The target is a lysozyme inhibitor LprI-like N-terminal domain-containing protein from Sphingomonas.

Target sequence, possibly one domain of the protein: MRRVILIAGALSAAPAAAQSASDYRAADTQLNAAYRTVMARMQQIDRGTKPSDLPAPERSGPTYAQALLASQRAWLAYRDANCRAFSYEYRGGSAQGLSNRVCLTRVTRARTAELRQMQSIFAPK

Starting minibinder sequence: MNVEKLEEAIEKYIKDPEDLEYIKRFFDESKEEIEEDPQAFENFKDRARLFVDDPDLFDSFLS

In silico complex, binder last:
Amino acid sequence: MRRVILIAGALSAAPAAAQSASDYRAADTQLNAAYRTVMARMQQIDRGTKPSDLPAPERSGPTYAQALLASQRAWLAYRDANCRAFSYEYRGGSAQGLSNRVCLTRVTRARTAELRQMQSIFAPK
Amino acid sequence: MNVEKLEEAIEKYIKDPEDLEYIKRFFDESKEEIEEDPQAFENFKDRARLFVDDPDLFDSFLS
């Protein structure tokens, strides 16, 4: 009975950890789908863009696809750093990992919404 | 799911050493999950793809 009680405490923590891992995977899947959709559209725009369509300063700048890729890399770096900072509420404690993953899921869902807004903005007319 | 080929691909197609170190650390932390869960495997591929020099060659190598 004594060992079961100790394990019961660990078992109630395990469902929260499993749920947070499942939630993050789903958020990450939705992000990747949204990113692929916008990237495909950016590449399509790039294929239809001639250098003569752009003023001279823009011809040496990034393509639509390159701008999106740079944005996604910058966002990823921001997300990881931001959620590390948020996790410091529980720094060194047993809740730090869960706090970090909850933050990662929240920020990832917000980025997916931004990517879907980009998808709408750049949609063919 | 070919996890060994995926590990090979990240080493072959990610040229920046800091990017490679980041992706290898993420791979090592996720290896058991990506071996067992197709969703996790695809999510890792998409993450790694952000850092490869040539995404089309990366995709082709893994196909």

All structures and effects on binding described here are computed predictions, not measured results.

Would swapping the starting design for the L50N variant improve our hit against the target? No, the prediction is a large setback. In helix 3 of the binder, L50 nestles against the target's Y35, L69 and Q72, while its backbone hydrogen bonds to R73. With asparagine there, the binder cannot be placed reliably on the target. A small polar amide is probably a poor match for this largely nonpolar patch. The starting design remains the current lead.

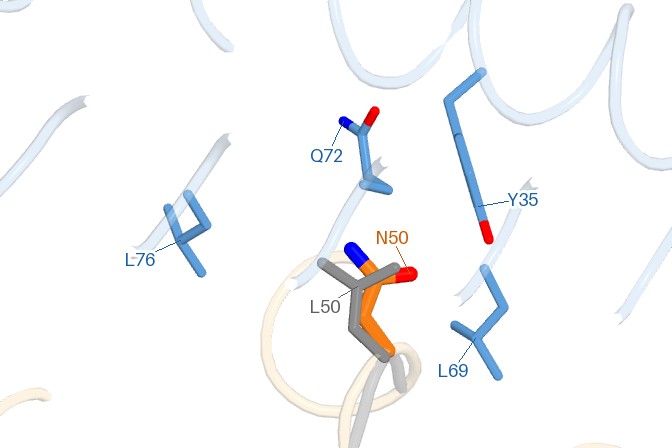
L50N laid onto the starting design's pose, with the old side chain in gray, the new one in orange, and target residues Y35, L69, Q72 and L76 in blue. The close-ups each come from a single predicted structure, whose polar contacts are dashed; a bond that most other predictions lack is treated as absent in the text.

Do D37S and F51Y together make this a weaker binder? Not weaker; it is predicted to be stronger, in fact. In a binder loop, D37 forms a salt bridge with the target's R25, which serine only grazes. In helix 3, tyrosine keeps F51's contact with target R73, but neither it nor binder Y22 now rests against target L76. These losses do not explain the gain, and the variant does not separate the substitutions. Both are carried forward in the current lead.

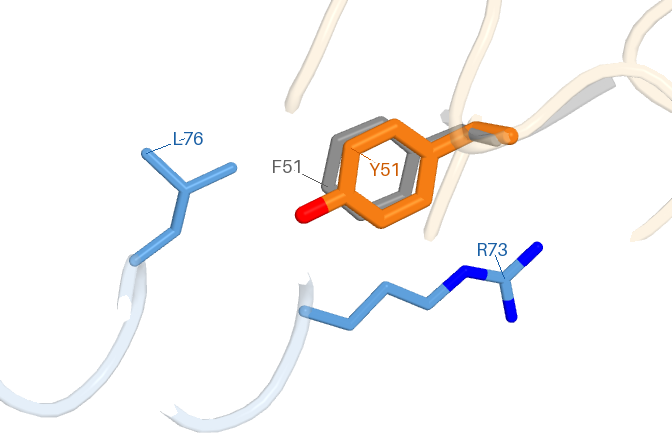
F51Y beside target residues R73 and L76.

Does binding get worse or better with the L50F variant? Worse, the prediction suggests. Phenylalanine still lies against the target's Y35, L69 and Q72, and binder Y51 gains contact with target L76, but the backbone hydrogen bond to target R73 disappears. The ring is suitably nonpolar, so its bulk or flat shape may be the difficulty.

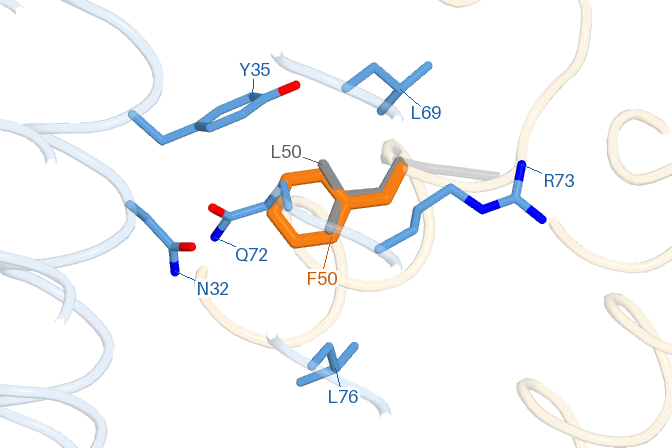
L50F among target residues Y35, L69, Q72, R73 and L76.

What do Q39E and D46G together mean for target engagement? Weaker engagement is expected. Both sit in helix 3. Glutamate keeps Q39's hydrogen bond to target T29 and adds a salt bridge to target R25, while glycine gives up D46's packing against target N32 and its salt bridge to R36. Elsewhere, binder D19 pairs with target R73, but binder R47 and L50 lose hydrogen bonds. Removing the aspartate, or putting flexible glycine in a helix, may outweigh the gains, though neither substitution is tested alone.

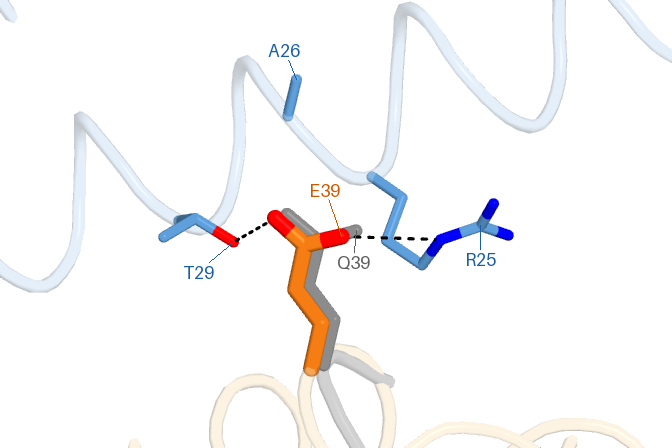
Q39E with target residues R25, A26 and T29.

Is binding preserved, improved or reduced following F26K? Improved, according to the prediction. F26, in the binder's helix 2, makes no lasting contact with the target. Lysine reaches the target's D80 and forms a salt bridge, and this new charge pairing plausibly accounts for the gain. Binder N43 also picks up a hydrogen bond to the backbone of target T29, while binder R47 loses one to target Y24. F26K joins D37S and F51Y in the current lead.

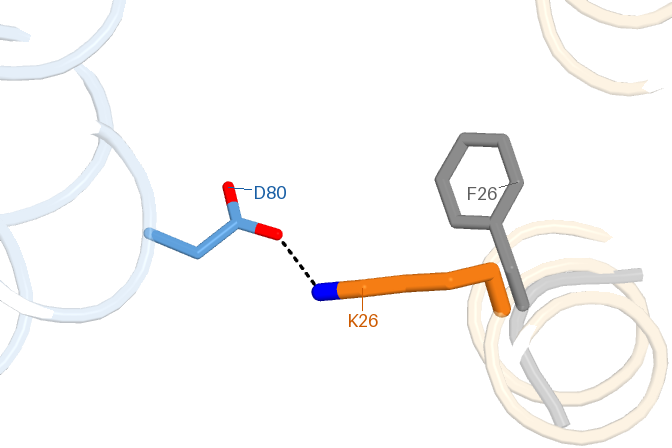
F26K next to target residue D80.

Should I prioritize N43Q when choosing which binders to make? No, predicted binding falls sharply. From helix 3, N43 sits against the target's D28 and T29 and hydrogen bonds to T29, N32 and the backbone of R25 and T29. Glutamine keeps part of this network but loses the bonds to N32 and the T29 backbone. It offers the same amide on a longer side chain, which suggests that exact reach matters here.

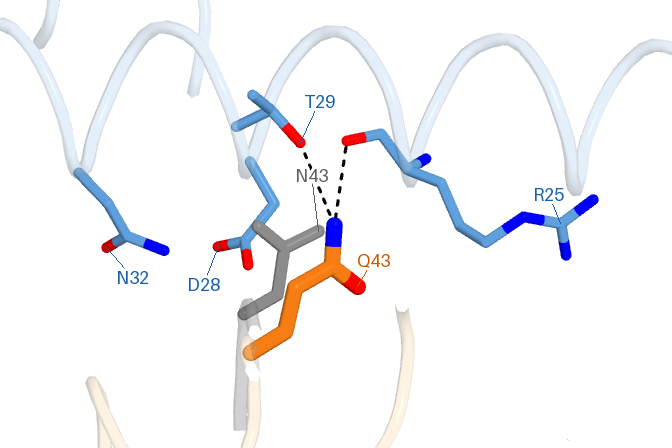
N43Q among target residues R25, D28, T29 and N32.

Would a variant with E33G and Y51E improve on the current lead? No, it is modelled as a major setback. E33, in helix 2, lies along the target's R25 and forms a salt bridge with it; glycine does neither. Glutamate at 51 trades the ring's packing against target R73 for a salt bridge. The binder shifts, and its K26 parts from target D80. The new charge pair apparently cannot cover the losses, though either substitution could be responsible.

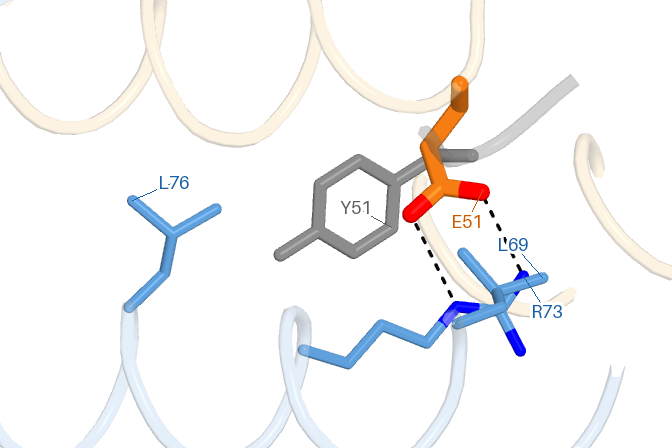
Y51E with target residues L69, R73 and L76.

Do R49E and L50Q together weaken the binder? Yes, it is predicted to be far weaker. Replacing R49 in helix 3 removes a positive charge near the target's R36, which looks helpful in principle. Glutamine at 50, however, stays against target Y35 while losing L69 and Q72, and new hydrogen bonds elsewhere do not rescue the variant. Given L50N, lost nonpolar packing is the likelier cause, although R49E may contribute.

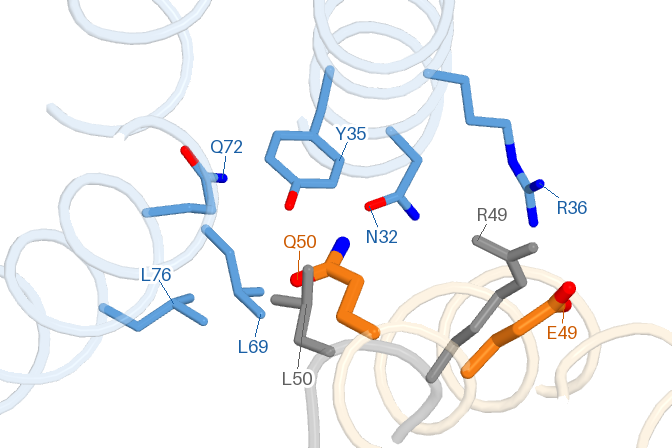
L50Q and R49E near target residues Y35, R36, L69 and Q72.

Is binding worse or better with R47L and Y51F? Most likely neither, as the prediction is about the same. Leucine keeps R47's contact from helix 3 to target L76, shedding both a salt bridge to target D28 and a close approach to the positive R79. These effects may offset each other. Binder F51 and Y22 regain contact with target L76, with no net benefit to the variant. The current lead stays.

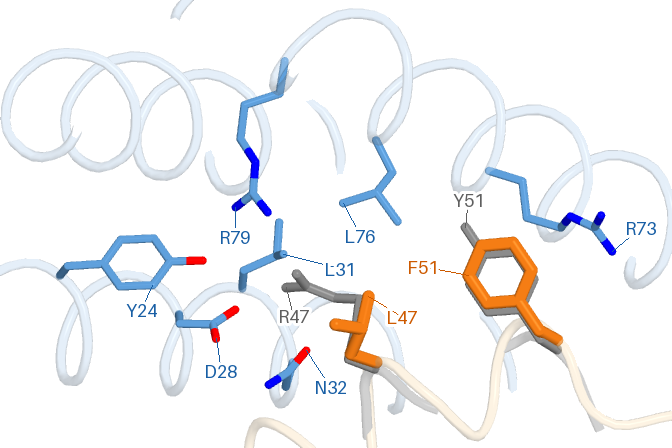
R47L and Y51F with target residues D28, R73, L76 and R79.

What is the consequence of Y51F alone for target engagement? Essentially no change is expected. The ring meets target R73 with or without its hydroxyl, and restoring contact from binder positions 22 and 51 to target L76 brings no clear advantage. This hints that D37S mattered more in the earlier pair, though the binder has since acquired K26. Y51 is retained.

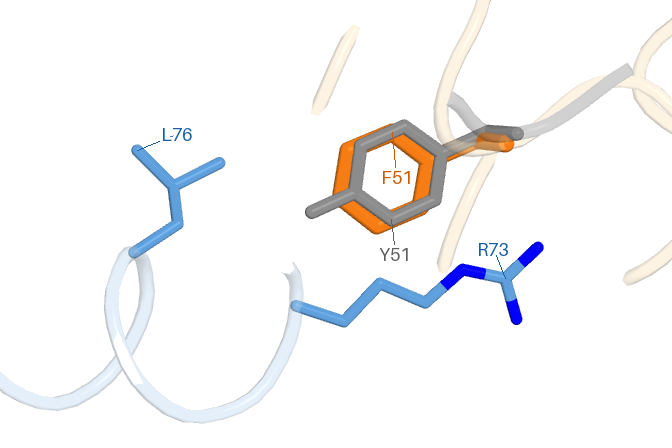
Y51F beside target residues R73 and L76.

Does L50D preserve, improve or reduce binding? It greatly reduces predicted binding. Where leucine fits against the target's Y35, L69 and Q72, aspartate leaves the binder without a dependable bound arrangement. Stripping water from a charged group to bury it against nonpolar side chains is costly, a likely explanation that agrees with the other polar replacements here.

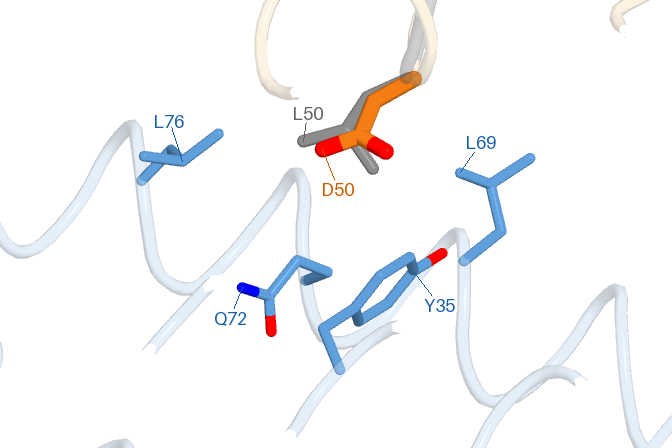
L50D laid onto the current lead's pose, with target residues Y35, L69, Q72 and L76.

Does a variant with N43M and D46N deserve priority? No, computed binding drops steeply. Methionine touches the target's Y24, R25 and D28 but makes none of N43's hydrogen bonds. Asparagine at 46 still meets target N32, with a hydrogen bond to R36 replacing the salt bridge. Binder Y22 and K26 also release target D80, which pairs with binder R47 instead. The lost N43 network is a plausible cause, but the share due to D46N is unknown.

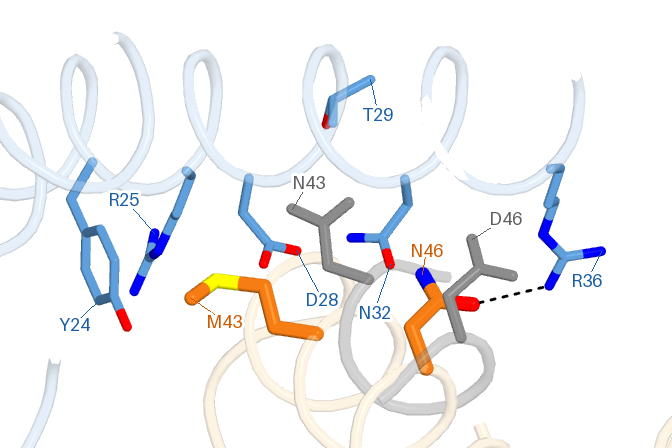
N43M and D46N among target residues Y24, R25, D28, T29, N32 and R36.

Would L50F improve our hit now that the current lead carries K26? No, a setback is predicted here too. The ring contacts the target's Y35, L69 and Q72, as leucine does, yet binder K26 loses target D80 and binder N43 loses its bond to the target's T29 backbone. The larger side chain may disturb the fit elsewhere along the interface.

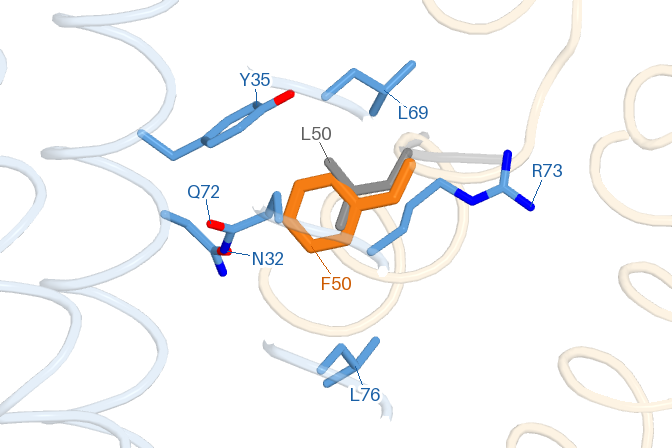
L50F with target residues N32, Y35, L69, Q72, R73 and L76.

Does combining E33R with R49E give a weaker binder? Yes, much weaker in the prediction. Arginine at 33 loses the packing and salt bridge with target R25, whose positive charge would tend to repel it. Glutamate at 49 removes the like charge near target R36 but finds no stable partner, and binder K26 separates from target D80. Charge reversal at 33 is a reasonable suspect, but R49E is never tested alone.

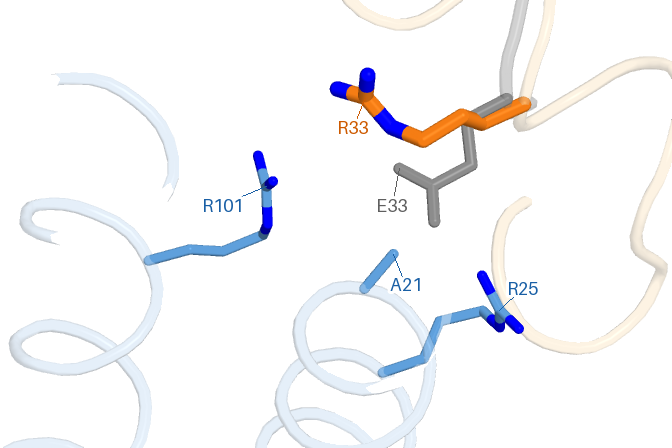
E33R with target residues A21, R25 and R101.

Does the R47T variant bind worse or better? Neither, going by the prediction. Threonine loses the salt bridge to target D28 and only brushes L76. It also removes arginine's charge from beside target R79, although binder K26 now comes close to that residue. Together with the leucine variant, this suggests that R47 contributes little overall despite its contacts. The substitution is not adopted.

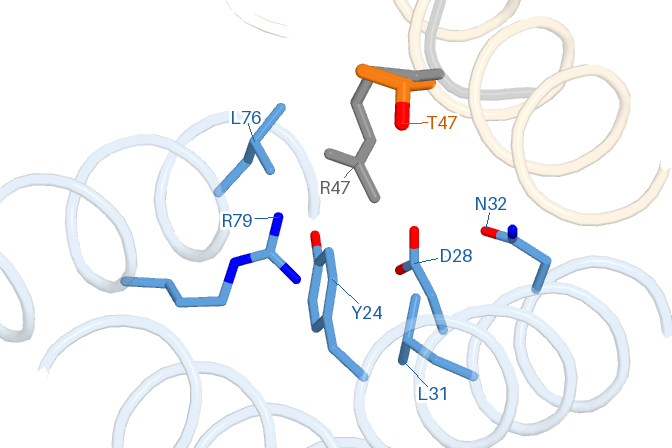
R47T among target residues Y24, D28, L76 and R79.

How does A40Y affect target engagement? Engagement is expected to weaken. A40, in helix 3, scarcely reaches the target's R25, whereas tyrosine presses against it. At the same time, binder E33 loses its packing and salt bridge with that arginine. The bulky ring seems to gain its contact by displacing a more useful one.

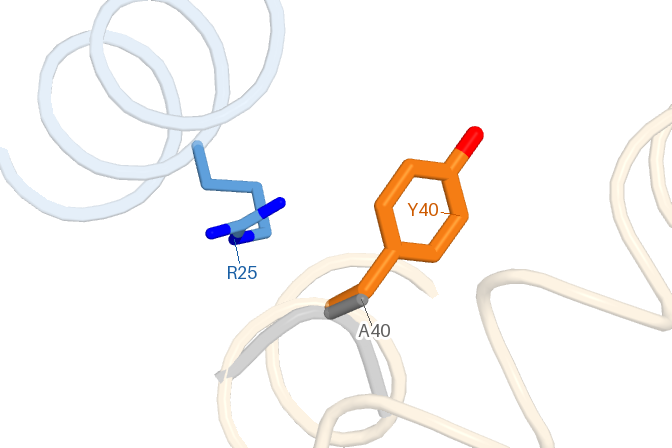
A40Y next to target residue R25.

Is binding preserved, improved or reduced following Q39W and N43S? Predicted binding is greatly reduced. Tryptophan spreads over the target's Y24, R25 and D28 but lacks Q39's hydrogen bond to T29. Serine replaces N43's network with a hydrogen bond to target D28, and the salt bridges from binder K26 and E33 vanish. Added bulk appears to be a poor exchange for well-placed polar groups, though the two effects cannot be separated.

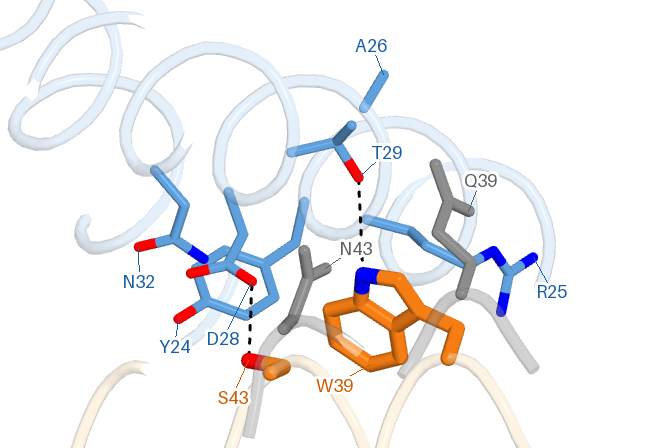
Q39W and N43S with target residues Y24, R25, D28, T29 and N32.

Should I prioritize the variant with E33D and N43S? No, modelled binding falls a long way. Aspartate keeps the salt bridge to target R25 but loses glutamate's packing against it. Serine again bonds to target D28 in place of R25, T29 and N32. Both side chains are shorter and either could matter, but the result fits the poor showing of every variant that replaces N43.

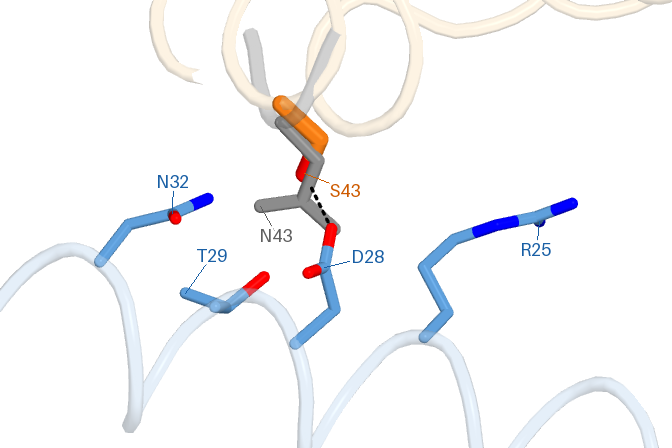
N43S among target residues R25, D28, T29 and N32.

Would swapping the current lead for the S37L variant improve our hit? No, it is predicted to be a lateral change. Leucine in the binder's loop leans on target R25, which serine hardly meets, while binder N43 loses its bond to the target's T29 backbone. Extra packing here seems to bring no net benefit, and S37 stays.

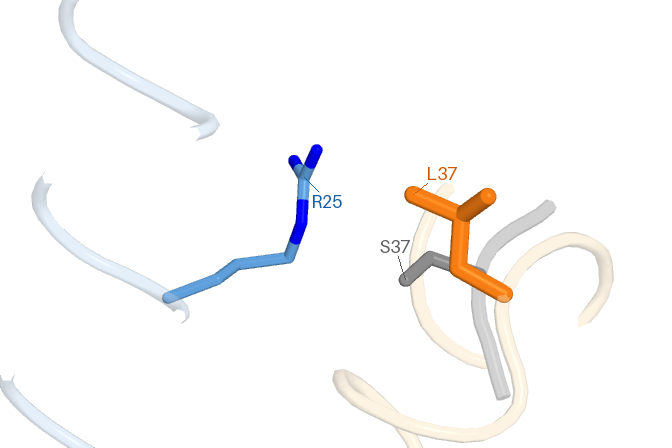
S37L beside target residue R25.

The best design overall carries F26K, D37S and F51Y. It is predicted to bind better than the starting design, and its interface is modelled with confidence.

Final sequence: MNVEKLEEAIEKYIKDPEDLEYIKRKFDESKEEIEESPQAFENFKDRARLYVDDPDLFDSFLS

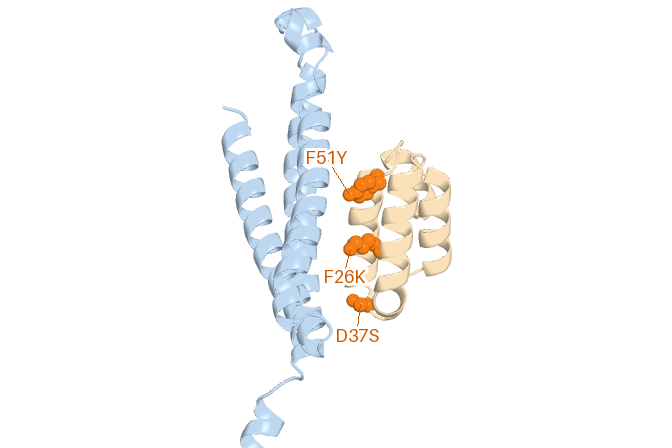
The whole final complex, with the target in pale blue, the binder in pale orange, and side chains that differ from the start as orange spheres.

Against this target, the predictions favor two closely fitted residues on the binder's helix 3. Position 50 needs a medium-sized nonpolar side chain, with leucine the best of those tried, against the target's Y35, L69 and Q72. Position 43 needs asparagine, whose short amide hydrogen bonds to the target's T29, N32 and nearby backbone.

Around these, the predictions favor complementary charges. The clearest case is lysine at binder position 26, facing target D80. Glutamate at 33 facing target R25 and aspartate at 46 facing target R36 also look worth keeping, although that evidence comes from paired substitutions. There is more freedom elsewhere in the binder: position 51 accepts tyrosine or phenylalanine, 47 accepts arginine, leucine or threonine, and 37 accepts serine or leucine.

The predictions argue against polar, charged or bulky aromatic residues at binder position 50, against lengthening, shortening or removing the amide side chain at 43, and against large rings at 39 or 40, which may draw target R25 away from binder E33.